Interviewer: The target is a DUF2087 domain-containing protein from Shouchella: MKIGQLEKENIIRHFIGKDGRLKTIPAKFKKKLILLEHMLTGLEENIVYEEREINAHIQSFHDDFATIRRAWVETGFMERKEGRYTLVSPAKRPAFFNETN

The starting binder is a nanobody, numbered sequentially rather than by an antibody scheme: ELQLVESGGGLVQAGGSLTVSCAASGSISSDQGMGWSRQAPGKERELVAEIFSGDIAMYADTVKGRFTISRDNAKNTLYLQMNSLKPEDTAMYYCAADSPDDRDPDEFAYWGQGTQVTVSG

The predicted pose of the binder on its target:
Amino acid sequence: MKIGQLEKENIIRHFIGKDGRLKTIPAKFKKKLILLEHMLTGLEENIVYEEREINAHIQSFHDDFATIRRAWVETGFMERKEGRYTLVSPAKRPAFFNETN
Amino acid sequence: ELQLVESGGGLVQAGGSLTVSCAASGSISSDQGMGWSRQAPGKERELVAEIFSGDIAMYADTVKGRFTISRDNAKNTLYLQMNSLKPEDTAMYYCAADSPDDRDPDEFAYWGQGTQVTVSG
């Protein structure tokens, strides 16, 4: 089953403040995945990012950039190679993030 | 009020296998998330497996490849098959479930009392 856009929006609204920052990292895997995907907003598929660029991007959402950066690699949203990062294509991610309501 | 009751824990040798079960007192929607958490003495509780959105399963890195979560909706039962058990898997294993309306998206709404799994050797 895939996660609908309305469900994603509800989770984002609950965990992301009006300033666009993540209030807390959820313990549940489903909600964590939704928020990890949301925090990719603004990154592009065909760019190779330096770690400091990824850290700066995450810091607009959350202070603990190392935890989020590690989670992106572990969940398959990003790939790390020789200290550099690339966004994994949406087609290669878990399919439940590719549907809208 | 949903009640969750775990069973199947016990003492097992390292390298062995064990299945724990969680019986729910009522129907669980296929869209409703469920999971297994564990707590070893002196450690914080850790979510090790979650099943959601039908049968999508996710695992903590520490158990990935060794543990399998599944559910039988006709029996309102959640399972955790644990293979290649290690002494560090020793913990109280708790079944957990979301509320039907997801009123507490930060935490699971319902928890069982737990079943002890002890891995020796």
């Amino acid at each position: 089953m895939k996660i609908g856009q309305l469900e994603k929006e509800n989770i984002i609204r609950h965990f992301i403040g009006k300033d666009g920052r993540l209030k807390t990292i959820p313990a549940k895997f489903k909600k964590k995945l939704i928020l990890l995907e949301h925090m990719l907003t603004g990154l592009e598929e065909n760019i190779v990012y330096e770690e400091r660029e990824i850290n700066a991007h995450i810091q607009s959402f959350h202070d603990d950039f190392a935890t989020i950066r590690r989670a992106w690699v572990e969940t398959g949203f990003m790939e790390r190679k020789e200290g550099r990062y690339t966004l994994v294509s949406p087609a290669k991610r878990p399919a439940f993030f590719n549907e809208t309501n | 009020e949903l009640q969750l009751v775990e069973s199947g824990g016990g003492l097992v040798q390292a390298g062995g296998s064990l299945t724990v079960s969680c019986a729910a007192s009522g129907s669980i929607s296929s869209d409703q998330g469920m999971g297994w958490s564990r707590q070893a003495p002196g450690k914080e509780r850790e979510l090790v497996a979650e099943i959601f959105s039908g049968d999508i399963a996710m695992y903590a890195d520490t158990v990935k490849g060794r543990f399998t979560i599944s559910r039988d909706n006709a029996k309102n039962t959640l399972y955790l098959q644990m293979n290649s058990l290690k002494p560090e898997d020793t913990a109280m294993y708790y079944c957990a479930a979301d509320s039907p309306d997801d009123r507490d998206p930060d935490e699971f709404a319902y928890w069982g009392q737990g079943t002890q799994v002890t891995v020796s050797g």

Designer: Every structure and outcome here is a computed prediction, not a laboratory measurement.

Interviewer: Is the design with E50→A, S53→D and P105→I an upgrade over the starting binder?

Designer: No, it's a large predicted downgrade. Originally, binder E50 hydrogen-bonds to the backbone of target F29 and K30, binder S53 touches target M1, and P105 in CDR3 rests against target H14, F15 and K31. Alanine cannot make those side-chain hydrogen bonds, but the variant has no reliable placement, so the cause is uncertain.

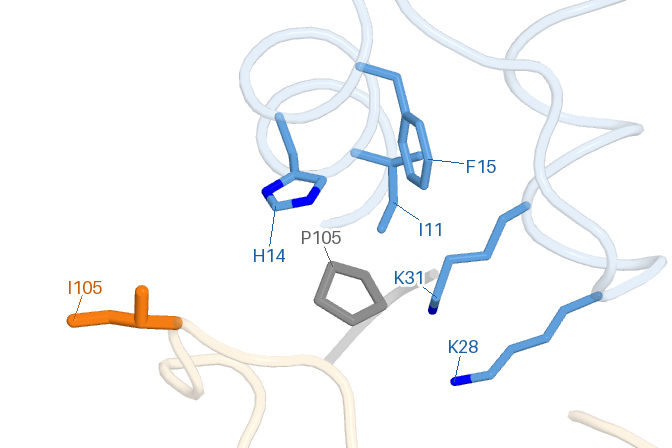
P105→I is overlaid on the earlier pose near target H14, F15 and K31, with the old side chain gray, the new orange and target residues blue. Throughout, dashed lines are the polar contacts of just the one model drawn; some don't hold up in repeat predictions, and the text doesn't count them.

Interviewer: How would you characterise E50→Q, F52→I and E107→L?

Designer: Very unfavourable: predicted binding suffers, and no dependable complex emerges. The design removes negative charges near target K28 and shrinks the CDR2 side chain lying against target K30 and L33. Either change could hurt.

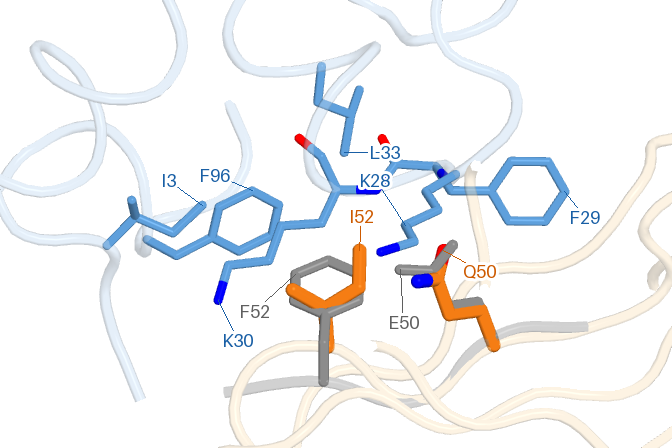
E50→Q and F52→I are overlaid on the earlier pose near target K28, F29, K30 and L33.

Interviewer: What do you predict for target engagement with E50→W, I56→Y and P105→L?

Designer: Probably much weaker engagement, with the binder's position unresolved. Tryptophan may be too bulky where glutamate meets the target backbone. Tyrosine also enlarges the side chain beside target M1, and leucine removes proline's constraint on CDR3, so I can't single out a cause.

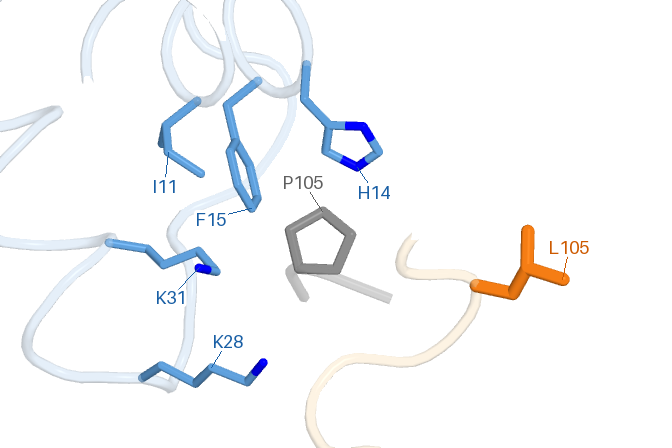
P105→L is overlaid on the earlier pose near target H14 and F15.

Interviewer: Consider F52→W, S53→M and D98→R. Do they raise, lower or preserve binding?

Designer: They lower predicted binding sharply, leaving no trustworthy pose. Binder D98 in CDR3 forms a salt bridge with target K28, and arginine would plausibly turn that attraction into repulsion. The larger CDR2 side chains may add crowding.

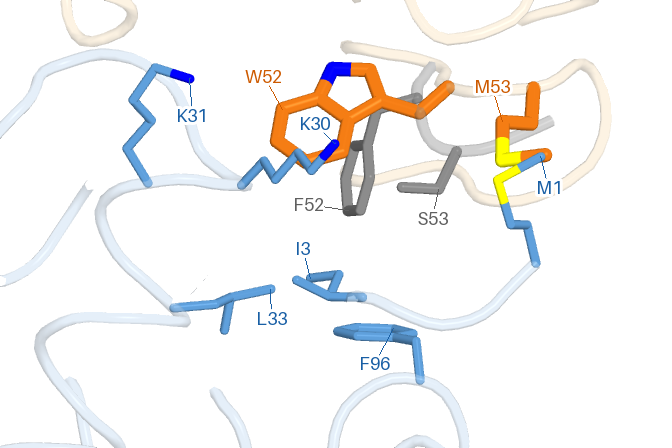
F52→W and S53→M are overlaid on the earlier pose near target M1, K30 and L33.

Interviewer: Is binding preserved with G54→N alone?

Designer: No, it's predicted to be greatly reduced. This CDR2 glycine only grazes target M1, and the asparagine variant can't be placed with confidence. The contacts don't explain the drop.

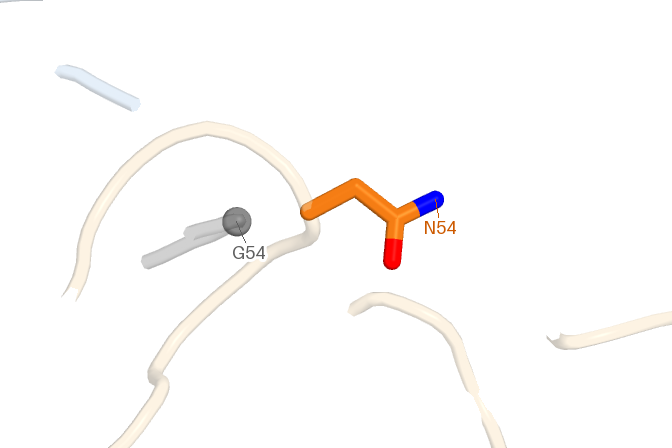
G54→N is shown with no target residue close enough to draw.

Interviewer: Is the G33→D variant a weaker or stronger partner?

Designer: Stronger, the prediction suggests, and it becomes the working design. Glycine at this CDR1 position makes no consistent contact, whereas aspartate forms a salt bridge with target K30. Binder D98 also gains one with target K31. Those attractions seem to outweigh having the target's acidic E7 near the new aspartate.

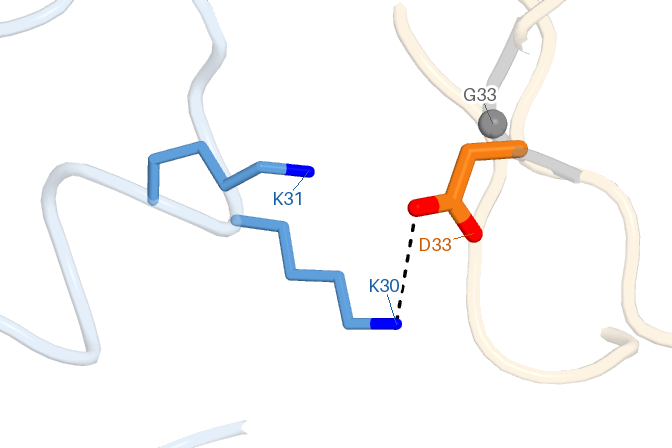
G33→D is shown with target K30 and K31.

Interviewer: Are D98→E, D104→Q and F108→Y an upgrade over that working design?

Designer: No, a predicted downgrade. Binder E98 keeps the salt bridges to target K28 and K31, and Y108 still leans on that K28. Binder position 104, however, loses its backbone hydrogen bond to the same lysine. A shift in CDR3 may be responsible, and any of the mutations could cause it.

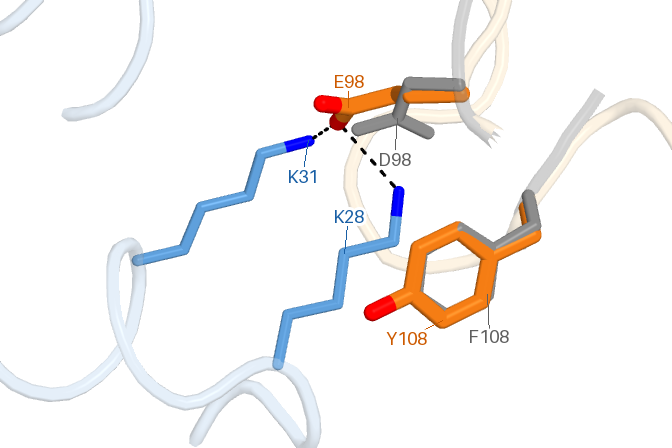
D98→E and F108→Y are shown with target K28 and K31.

Interviewer: Characterise the effect of I56→F.

Designer: Neutral: predicted binding is about the same. The larger ring in CDR2 keeps the contact with target M1 and also reaches A95 and F96. Touching more surface brings no clear benefit here, so the working design keeps isoleucine.

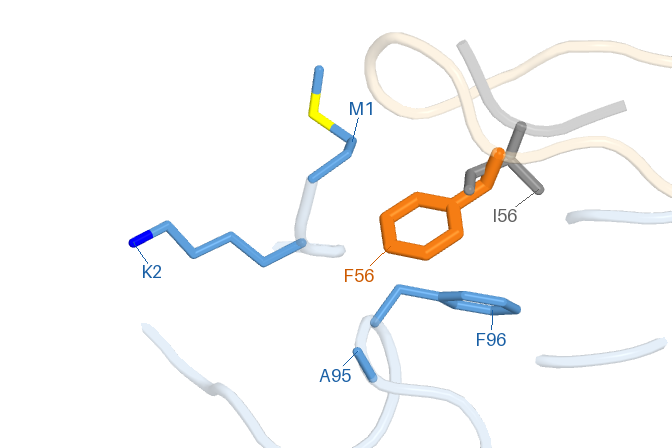
I56→F is shown with target M1, A95 and F96.

Interviewer: Predict the consequence of E107→A for engagement.

Designer: Essentially no change is expected, and it isn't adopted. This CDR3 residue hydrogen-bonds to target K28 through its backbone, which alanine can do too. Binder D102 loses its salt bridge to target K31 at no evident cost.

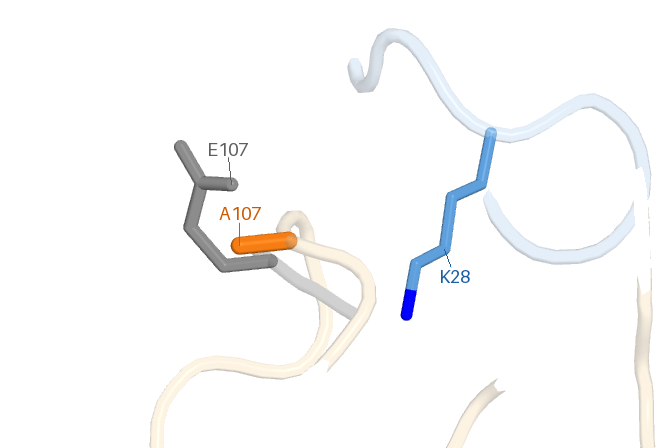
E107→A is shown with target K28.

Interviewer: Consider G54→N, I56→F and R103→P together. Do they raise, lower or preserve binding?

Designer: They raise predicted binding, and all join D33 in the working design. Binder N54 now touches target M1 and I3 and hydrogen-bonds to the backbone of F96. Binder position 56 trades target M1 for the P94, A95 and F96 loop, a nonpolar surface suited to a ring. Binder F52 gains contacts with target I3, F29 and L33.

On their own, G54→N fares badly in the starting binder and I56→F is neutral, so context seems to matter. Binder P103 makes no consistent contact; it might stiffen CDR3, but its contribution isn't isolated.

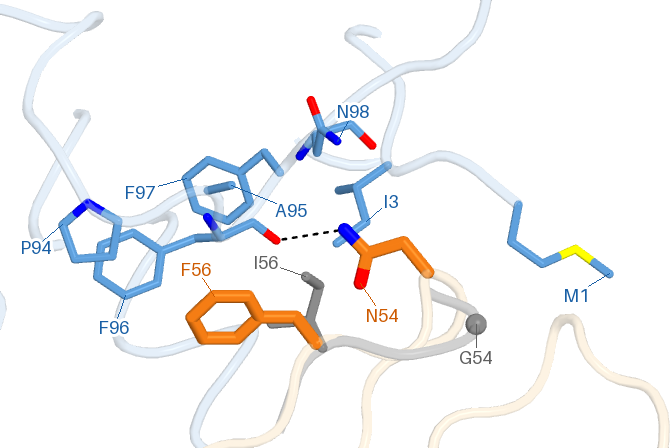
G54→N and I56→F are shown near target M1, I3, P94, A95 and F96, with the old binder overlaid on the new pose.

Interviewer: Is binding preserved with S53→M, D98→Y and D106→F?

Designer: No, predicted binding falls steeply, with no convincing arrangement of the pair. Tyrosine cannot replace binder D98's salt bridge to target K28, and phenylalanine adds bulk where binder D106 meets target F15. Trading acids for rings probably suits this lysine-rich site poorly.

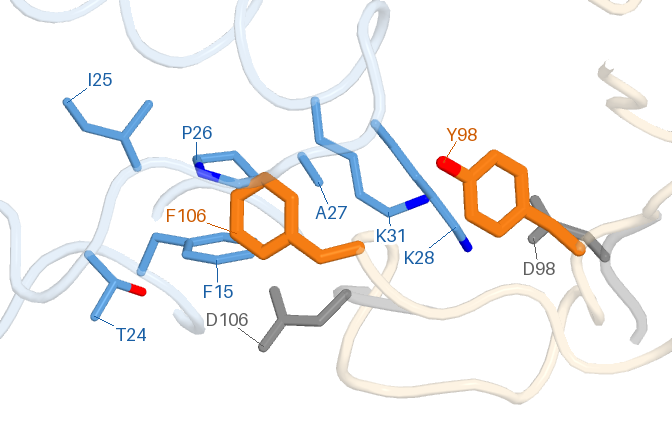
D106→F and D98→Y are overlaid on the earlier pose near target F15, K28 and K31.

Interviewer: Do D33→E, F52→I and N54→Q make a weaker or stronger partner?

Designer: Much weaker, as modelled. Binder E33 pairs with target K31 instead of K30, I52 no longer reaches target I3, and Q54 loses the hydrogen bond to target F96. Binder E50 also loses its bond to the backbone of target K30. Glutamate and glutamine keep the old chemistry but add a carbon, so side-chain length may matter, alongside the missing ring.

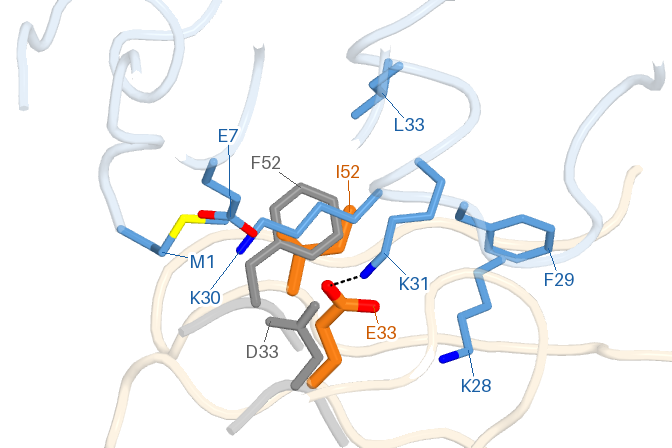
F52→I and D33→E are shown with target F29, K30, K31 and L33.

Interviewer: Are S30→D, N54→G and P103→E an upgrade?

Designer: No, a computed downgrade. Binder positions 30 and 103 have no regular target contact before or after. Glycine gives up asparagine's packing and its bond to target F96, while binder F52 loses target I3 and L33. These losses may outweigh binder D106's new contacts with target P26 and A27.

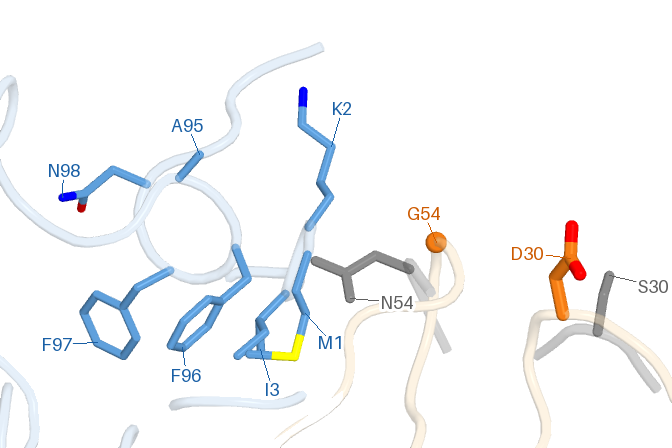
N54→G and S30→D are shown with target M1, I3 and F96.

Interviewer: How would you characterise F56→L?

Designer: Strongly unfavourable for predicted binding. Leucine still touches target A95 and F96 but misses P94. Elsewhere, binder D33 stops packing against target K30, E50 loses its bond to that lysine's backbone, and F52 loses target I3. Since this is a lone mutation, I infer that the ring now helps seat the wider interface.

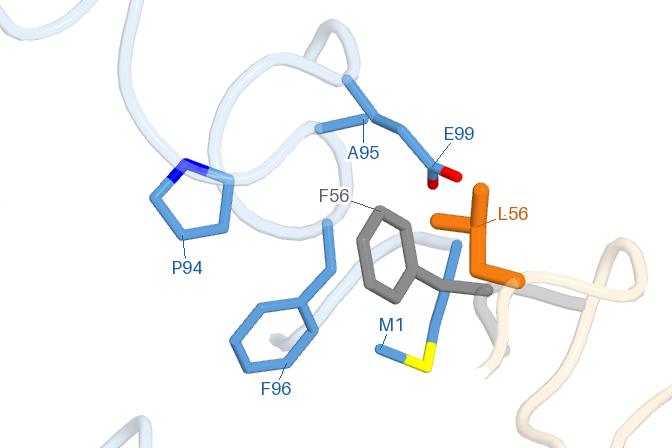
F56→L is shown with target P94, A95 and F96.

Interviewer: What do you predict for engagement with F52→I, Y59→H and P105→L?

Designer: Far weaker engagement is expected. Binder I52 touches target K30 and F96 but loses I3, F29 and L33, while binder L105 leaves target H14 and F15. Position 59 in CDR2 only brushes target F29 either way. Lost hydrophobic packing in both loops is a likely explanation.

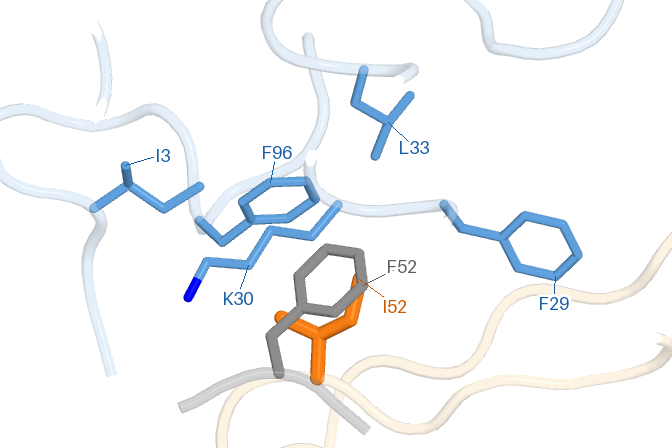
F52→I is shown with target I3, F29, K30, L33 and F96.

Interviewer: Consider S30→A, F52→Y and P105→E. Do they raise, lower or preserve binding?

Designer: They greatly lower it in the prediction. Binder Y52 touches target M1 and K30 but leaves I3, F29 and L33, perhaps because its hydroxyl fits that nonpolar patch poorly. Binder E105 gains backbone hydrogen bonds to target K28 and K31 but loses F15, and binder N54 loses its bond to target F96. Binder position 30 remains uninvolved.

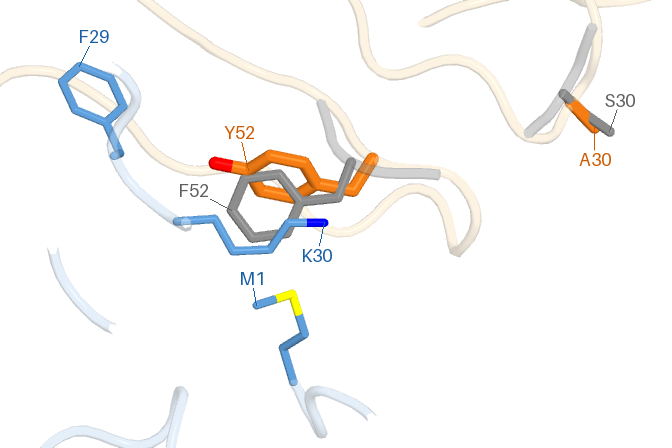
F52→Y and S30→A are shown with target M1, F29 and K30, with the old binder overlaid on the new pose.

Interviewer: Is binding preserved with D55→N, D102→Q and E107→Q?

Designer: Preserved and improved, by prediction, so this becomes the working design. Each mutation replaces an acid with a neutral amide. Binder positions 55 and 102 lack consistent contacts before and after, and Q107 keeps the backbone bond to target K28. Elsewhere, binder E50 gains packing against that lysine, and D106 gains target P26 and a bond to the backbone of A27, while binder F52 and N54 lose target I3. Shedding spare charge may help the loops settle, but the contacts don't clearly explain the gain.

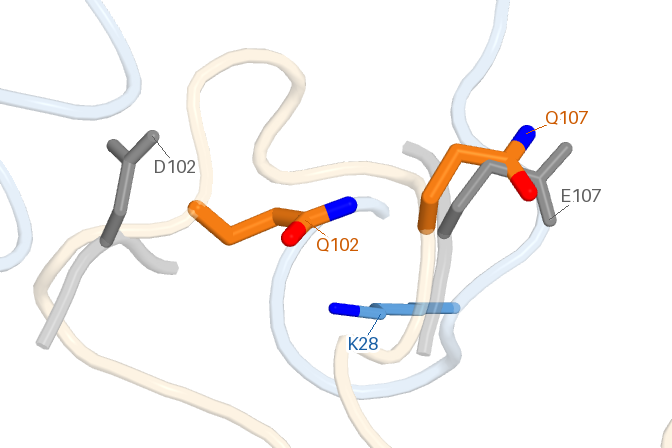
E107→Q and D102→Q are shown with target K28.

Interviewer: Which design is best overall?

Designer: That one, carrying G33→D, G54→N, D55→N, I56→F, D102→Q, R103→P and E107→Q. It is predicted to bind far better than the start, and its interface is modelled with confidence. Its sequence is: ELQLVESGGGLVQAGGSLTVSCAASGSISSDQDMGWSRQAPGKERELVAEIFSNNFAMYADTVKGRFTISRDNAKNTLYLQMNSLKPEDTAMYYCAADSPDQPDPDQFAYWGQGTQVTVSG

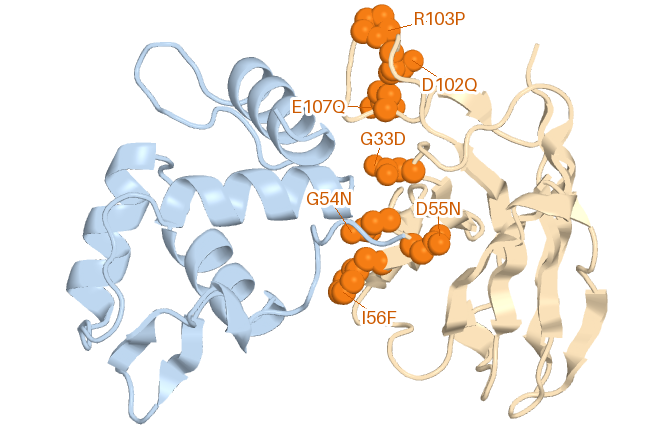
The whole final complex shows the target in pale blue and the binder in pale orange, with side chains that differ from the start as orange spheres.

Interviewer: What does this target want from a binder?

Designer: The predictions favor well-placed acids around target K28, K30 and K31. Binder D33 and D98 supply the salt bridges, while E50 and D106 hydrogen-bond to the nearby target backbone. Negative charge appears dispensable at binder positions 55, 102 and 107.

They also favor closely fitting nonpolar side chains: binder F52 against target F29, K30 and L33, binder F56 against the target's P94, A95 and F96 loop, and binder P105 against target I11, H14 and F15. Binder N54 bonds to the backbone of target F96 and N98, though it is favored only in designs that also carry D33, F56 and P103.

The predictions argue against leucine at binder position 56. Every design replacing binder E50, F52, S53, D98 or P105 also fares worse, though always with other mutations present. Even conservative swaps, such as lengthening an acid or adding a hydroxyl to a ring, deserve caution at this interface.